Q: How does a small helical protein cover a greasy patch of phenylalanines, leucines and isoleucines while accommodating the charged and polar groups at its rim? The target is a LysR family transcriptional regulator from Bordetella hinzii.

Target: MNRNLSLRHFRAFVAVAKTGSFTVAAKDLFLTQSALTATIQQFEEEIGFKLFDRSTRRVNLTAEAERFEAQAEHILRQFGLAPLLRTDQMA

Starting 91-residue minibinder: SPLPPEEAPPSSPVDRALARLERLMRQHREARREARRELASSGISLSPEELEALAERITDRVFERLRAAGIDPEEHADQLRRLIREEVARA

Co-folded model of the target and the binder:
Amino acid sequence: MNRNLSLRHFRAFVAVAKTGSFTVAAKDLFLTQSALTATIQQFEEEIGFKLFDRSTRRVNLTAEAERFEAQAEHILRQFGLAPLLRTDQMA
Amino acid sequence: SPLPPEEAPPSSPVDRALARLERLMRQHREARREARRELASSGISLSPEELEALAERITDRVFERLRAAGIDPEEHADQLRRLIREEVARA
Repeated sequence: MNRNLSLRHFRAFVAVAKTGSFTVAAKDLFLTQSALTATIQQFEEEIGFKLFDRSTRRVNLTAEAERFEAQAEHILRQFGLAPLLRTDQMA
Repeated sequence: SPLPPEEAPPSSPVDRALARLERLMRQHREARREARRELASSGISLSPEELEALAERITDRVFERLRAAGIDPEEHADQLRRLIREEVARA
């Protein structure tokens, strides 16, 4: 399980990054907040870096996550999965 | 230095995560193409849009089943194809 990344991990990351809120993202994904938190933690374990900064009360991307999101957007668009991205409108 | 992915192997955690995302997207795309072929050969009368949407749903289900079972699709191509056929049969 933890060895396999899946689209659910990427969708969870994008939802939190887009909304800035684990509570809102969990509602959008039809998950409990605890399930979403666990999914993000699993994702961070698999990729080897943190996605969100714990040093503030706000949900902020780490520097690694910012670089990851920016470049991941191009990959996802290449495969027709643009709705998973944090950026604005679908083209 | 930050070179295009085709010029250097992944060397940072972010680069490694991006390579894993690209590999996952390639696997998902290939599975979606196979699901489309299986659906087309099944005799179901669907519009191109309906066919693509159904193939995408089937592919998502297959990858979730693989994740739940802890199965790496790259190492178990036969199981991936079997699950695709099973989900097409249920469609």

A: The binder lays its first helix along the patch, with its second helix near the target's polar N-terminal end. All structures and outcomes here are computed, not measured.

Q: Each variant mutates the baseline, the best binder so far. Tell me if leucine in place of Ala17, with tyrosine in place of Arg29, compromises binding.

A: No, predicted binding is intact. Leu17 keeps the target's Ile47 and Phe68 and trades Phe49 for Phe10 and Phe43. Tyr29 rests on target Phe79, as arginine does. The baseline stays.

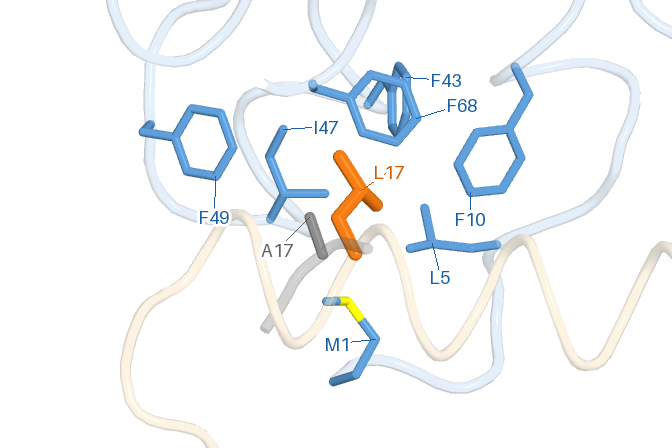
Leucine (orange) in place of Ala17 (gray), with target Phe10, Phe43, Ile47 and Phe68 (blue). Only one of the repeated predictions is pictured each time, with dashes for its possible hydrogen bonds; some don't hold up in repeat predictions, and the text doesn't count them.

Q: Suppose glutamate in place of Arg29 and histidine in place of Arg67. Would this be a poorer binder?

A: No, a better one is predicted, and it becomes the baseline. Binder Arg67 sits near target Arg8, positive against positive. His67 instead hydrogen-bonds to the target's Arg8, Asn2 and Asn4 backbone, while Glu29 still meets Phe79. Relieved repulsion plausibly helps, though neither mutation is tested alone.

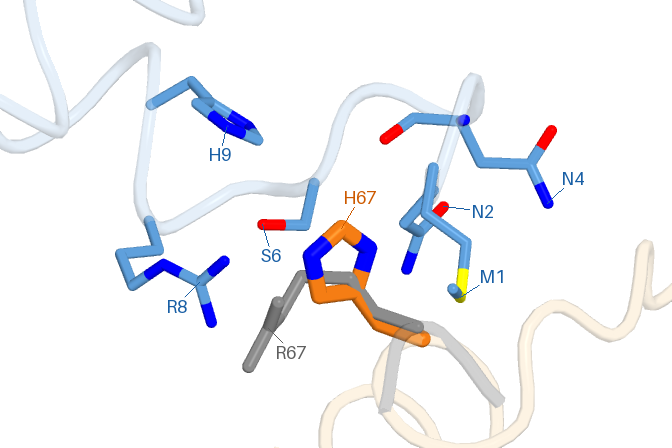
Histidine in place of Arg67, with target Asn2, Asn4, Ser6 and Arg8.

Q: Briefly: tyrosine in place of Leu24, leucine in place of Met25, lysine in place of Glu29, and binding?

A: Little predicted effect, so none is kept. Tyr24 holds target Leu7 but loses Ser6 and Phe10. Leu25 covers target Leu76 and Phe79 as methionine does, while Lys29 only grazes Phe79. New hydrogen bonds to target Asn4 may offset the losses.

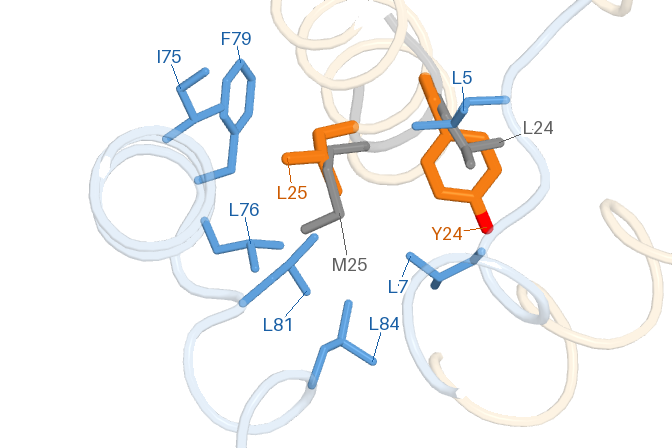
Leucine in place of Met25 and tyrosine in place of Leu24, with target Leu7, Leu76 and Phe79.

Q: What happens to binding with tyrosine in place of Glu29, serine in place of Ala68 and threonine in place of Ile71?

A: It is predicted to stay put, and the baseline stands. Tyr29 keeps the contact with target Phe79, and positions 68 and 71 hardly reach the target before or after.

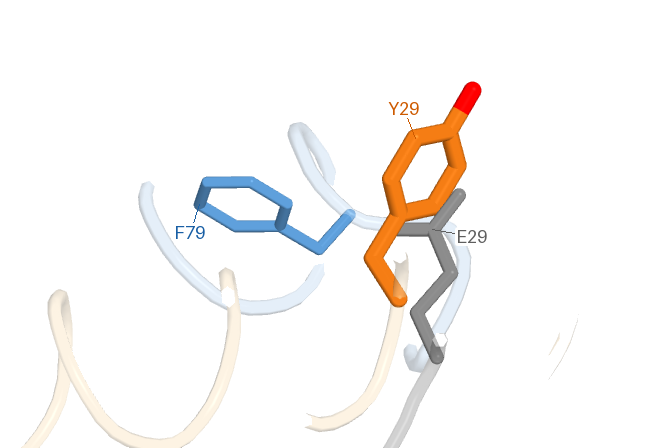
Tyrosine in place of Glu29, with target Phe79.

Q: Predict how glutamate in place of Ala8 and phenylalanine in place of His28 affect complex formation.

A: They are predicted to leave it unaffected, and neither is kept. Position 8 makes no lasting contact either way. Phe28 lies against target Leu7, like histidine, and exchanges Pro83 for Leu84.

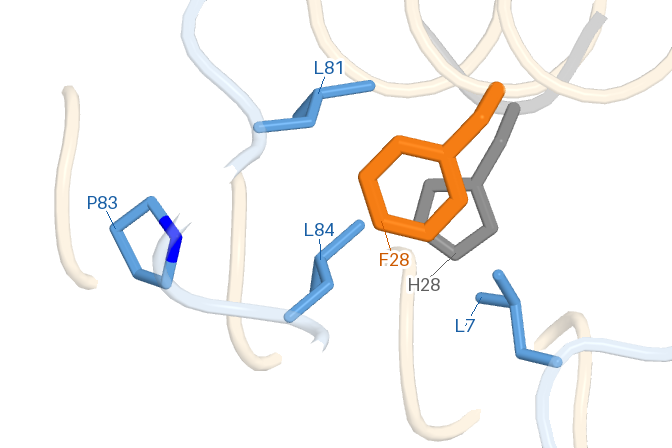
Phenylalanine in place of His28, with target Leu7, Pro83 and Leu84.

Q: Tell me if leucine in place of Arg20 compromises binding.

A: No, modelled binding holds level. Arginine's salt bridge to target Glu46 and its hydrogen bonds disappear, but leucine keeps target Leu5 and adds Phe10, so nonpolar contact may compensate. Arg20 stays.

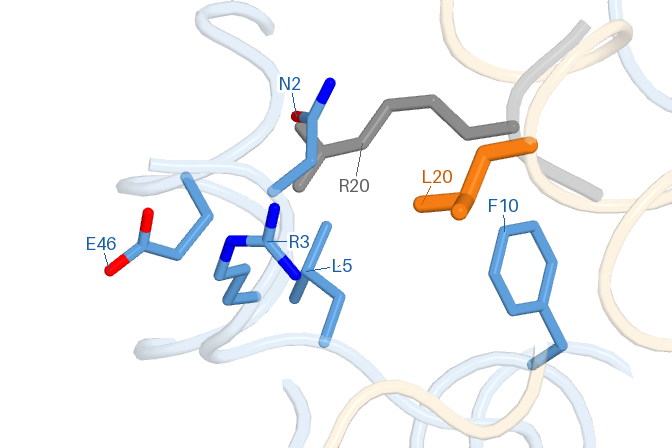
Leucine in place of Arg20, with target Leu5, Phe10 and Glu46.

Q: Suppose leucine in place of Val14, phenylalanine in place of His28 and asparagine in place of Glu34. A poorer binder?

A: No, it is predicted to be about as good. The binder shifts, with Leu14 retaining the target's Phe49, Glu64 and Phe68 but losing target Arg67. Phe28 keeps histidine's partners, and position 34 remains off the interface. The baseline is unchanged.

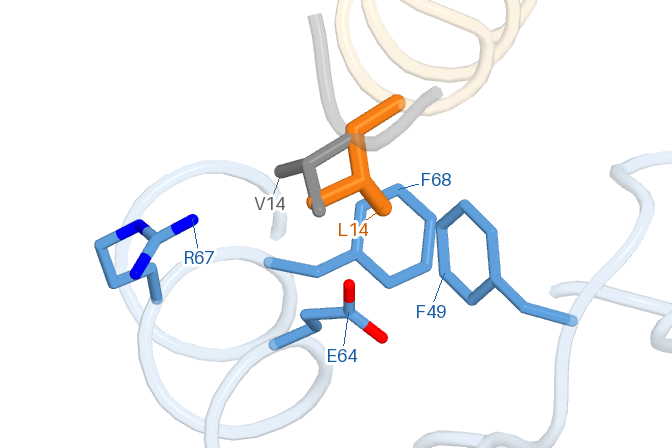
Leucine in place of Val14, with target Phe49, Glu64, Arg67 and Phe68.

Q: Briefly: tyrosine in place of both Ala17 and Met25, threonine in place of Ala68, and binding?

A: They greatly impair predicted binding and are dropped. No reliable complex emerges to show new contacts. In the baseline, Ala17 nestles among target Ile47, Phe49 and Phe68, and Met25 against Leu76 and Phe79. Bulky rings may crowd these sites, but no single mutation can be blamed.

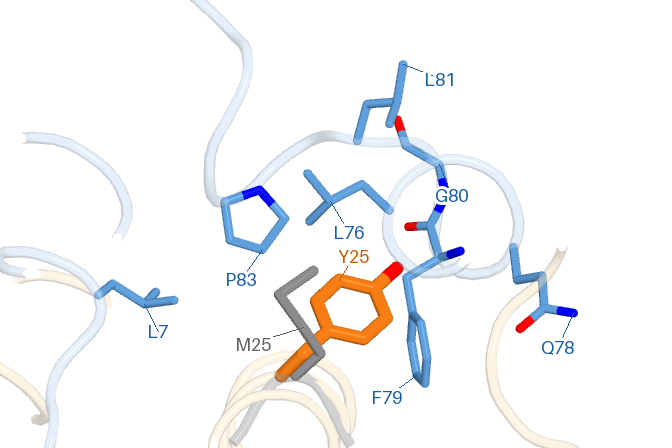
Tyrosine in place of Met25, overlaid on the baseline pose, with target Leu76, Phe79 and Pro83.

Q: What happens to binding with phenylalanine in place of Leu18?

A: It is predicted to fall sharply, so Leu18 stays. Leucine fits among the target's Phe68, Gln71, Ala72 and Ile75. The variant's placement is uncertain, but a larger, rigid ring probably cannot fit there, however hydrophobic it is.

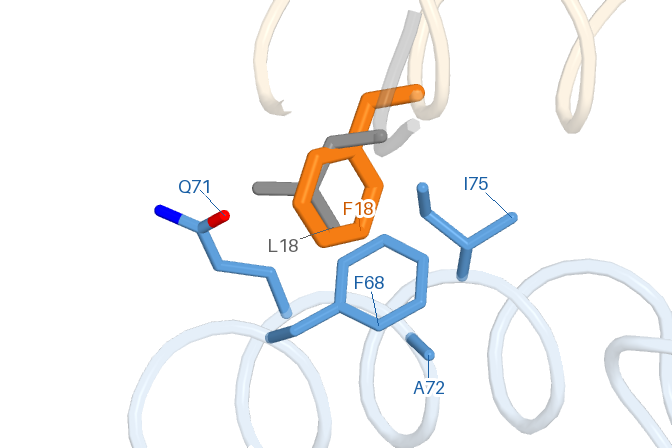
Phenylalanine in place of Leu18, with target Phe68, Gln71, Ala72 and Ile75.

Q: Predict the outcome of alanine in place of Met25, phenylalanine in place of His28 and arginine in place of Leu54.

A: Complex formation is predicted to be favoured, and all three enter the baseline. Of methionine's target partners, Leu76, Phe79, Pro83 and Leu84, Ala25 keeps only Phe79. Phe28 holds target Leu7 and moves from Pro83 to Leu81, while position 54 stays out of contact. Earlier Phe28 variants show no gain, so perhaps alanine lets the ring settle differently, but the contributions are not separated.

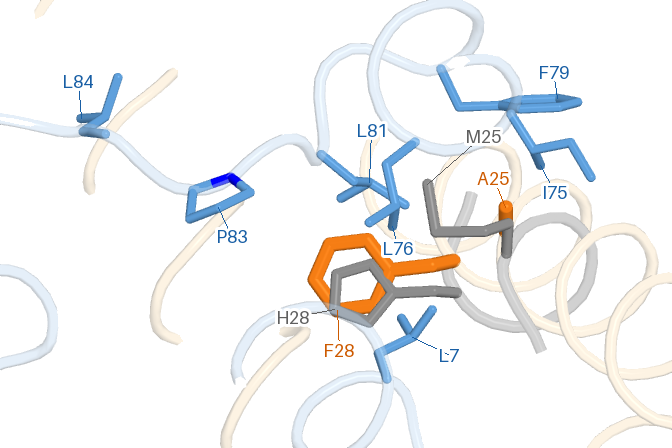
Alanine in place of Met25 and phenylalanine in place of His28, with target Leu7, Phe79 and Leu81.

Q: Tell me if lysine in place of Ala17 compromises binding.

A: Yes, predicted binding is severely compromised, with no dependable bound structure. Ala17 now faces target Phe10 and Phe68, where lysine would presumably bury a long, charged side chain. Alanine stays.

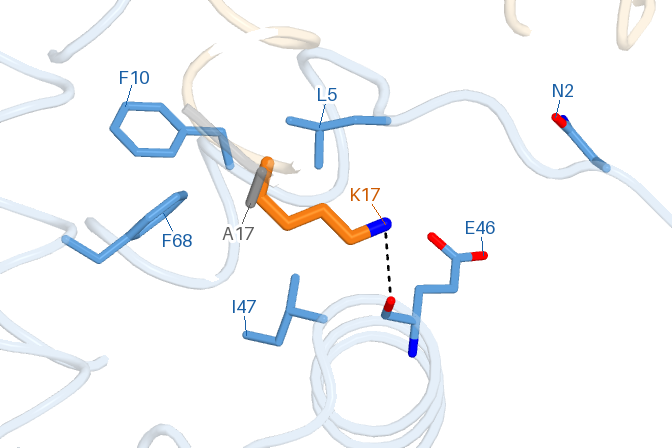
Lysine in place of Ala17, with target Phe10, Ile47 and Phe68.

Q: Suppose tryptophan in place of Asp15 and glutamate in place of Gly70. Would binding be poorer?

A: No, it is expected to be about the same, and neither is kept. Asp15's salt bridge to target Arg67 is lost and neither new residue engages the target, suggesting that the bridge is dispensable.

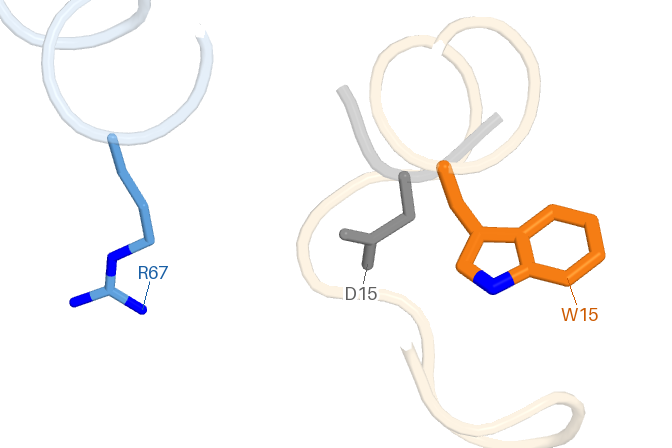
Tryptophan in place of Asp15, with target Arg67.

Q: Briefly: glutamine in place of Arg20, and binding?

A: No appreciable computed effect. Glutamine keeps the contact with target Leu5 and loses a hydrogen bond to the target's Arg3 backbone, apparently at little cost. The baseline retains arginine.

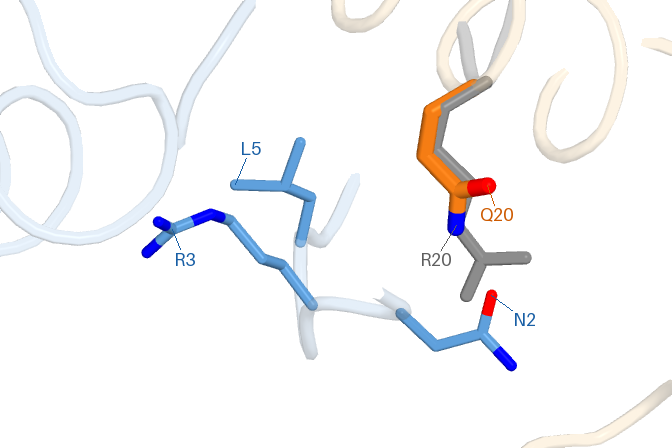
Glutamine in place of Arg20, with target Asn2, Arg3 and Leu5.

Q: What happens to binding with aspartate in place of Glu29?

A: It is predicted to go up, making this the baseline. Aspartate carries the same charge on a side chain one carbon shorter. Both touch target Phe79, so the contacts do not explain the gain.

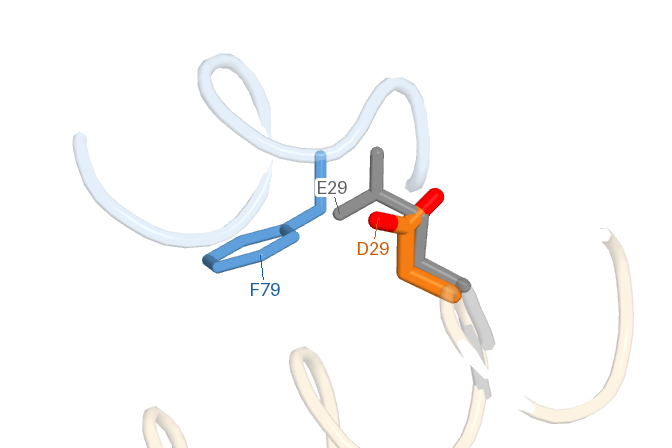
Aspartate in place of Glu29, with target Phe79.

Q: Predict the outcome of asparagine in place of Asp29.

A: Complex formation is predicted to be disfavoured, so Asp29 stays. The two are similar in size and both meet target Phe79, which points to charge. Yet variants replacing glutamate with lysine or tyrosine hold level, so any benefit of charge may depend on the shorter side chain.

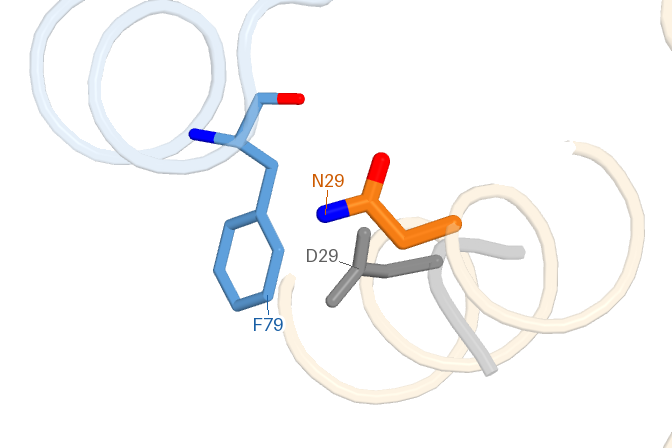
Asparagine in place of Asp29, with target Phe79.

Q: Tell me if arginine in place of Leu21, with isoleucine in place of both Arg23 and Leu24, compromises binding.

A: Yes, predicted binding is far worse, with no trustworthy placement, and all three are dropped. In the baseline, Leu21 sits among target Phe10, Ala72, Ile75 and Leu76, Leu24 meets target Ser6 and Leu7, and Arg23 has no lasting partner. Burying a charge at position 21 is a likely cause, though it is not isolated.

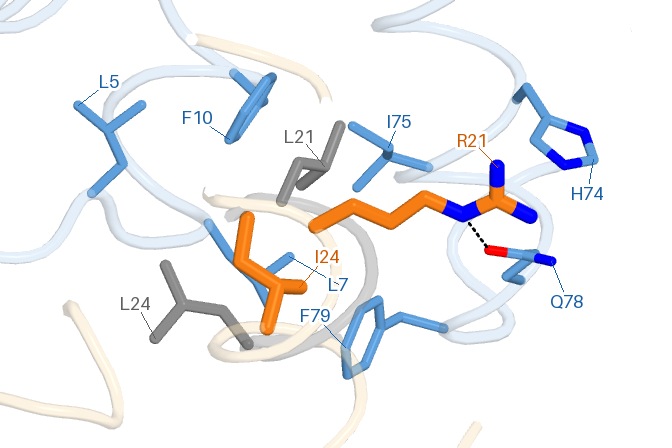
Arginine in place of Leu21 and isoleucine in place of Leu24, with target Leu7, Phe10 and Ile75.

Q: Which design is best overall?

A: The one carrying Ala25, Phe28, Asp29, Arg54 and His67, which is predicted to bind far better than the start, with a confidently modelled interface: SPLPPEEAPPSSPVDRALARLERLARQFDEARREARRELASSGISLSPEELEARAERITDRVFERLHAAGIDPEEHADQLRRLIREEVARA

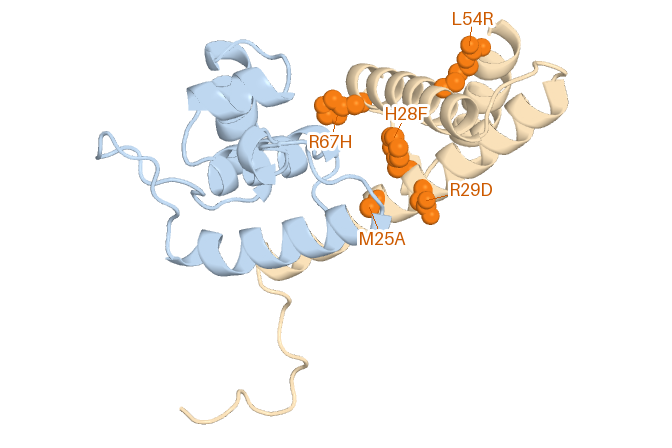
The final complex, with the target pale blue, the binder pale orange and side chains that differ from the start as orange spheres.

Q: What does this target want from a binder?

A: The predictions favour a closely fitted nonpolar stripe on the first helix. Pro13 and Val14 cover target Phe49, while Ala17, Leu18 and Leu21 meet target Phe10, Phe68, Ala72 and Ile75, and Leu24 meets target Leu7. Further along, they favour small Ala25 combined with aromatic Phe28, and a short acid at 29. Histidine at binder position 67 appears to suit target Arg8 better than arginine does, and positions 15 and 20 tolerate the changes tried. They argue against lysine at 17 and phenylalanine at 18 and, less certainly because other mutations accompany them, arginine at 21 and tyrosines at 17 and 25.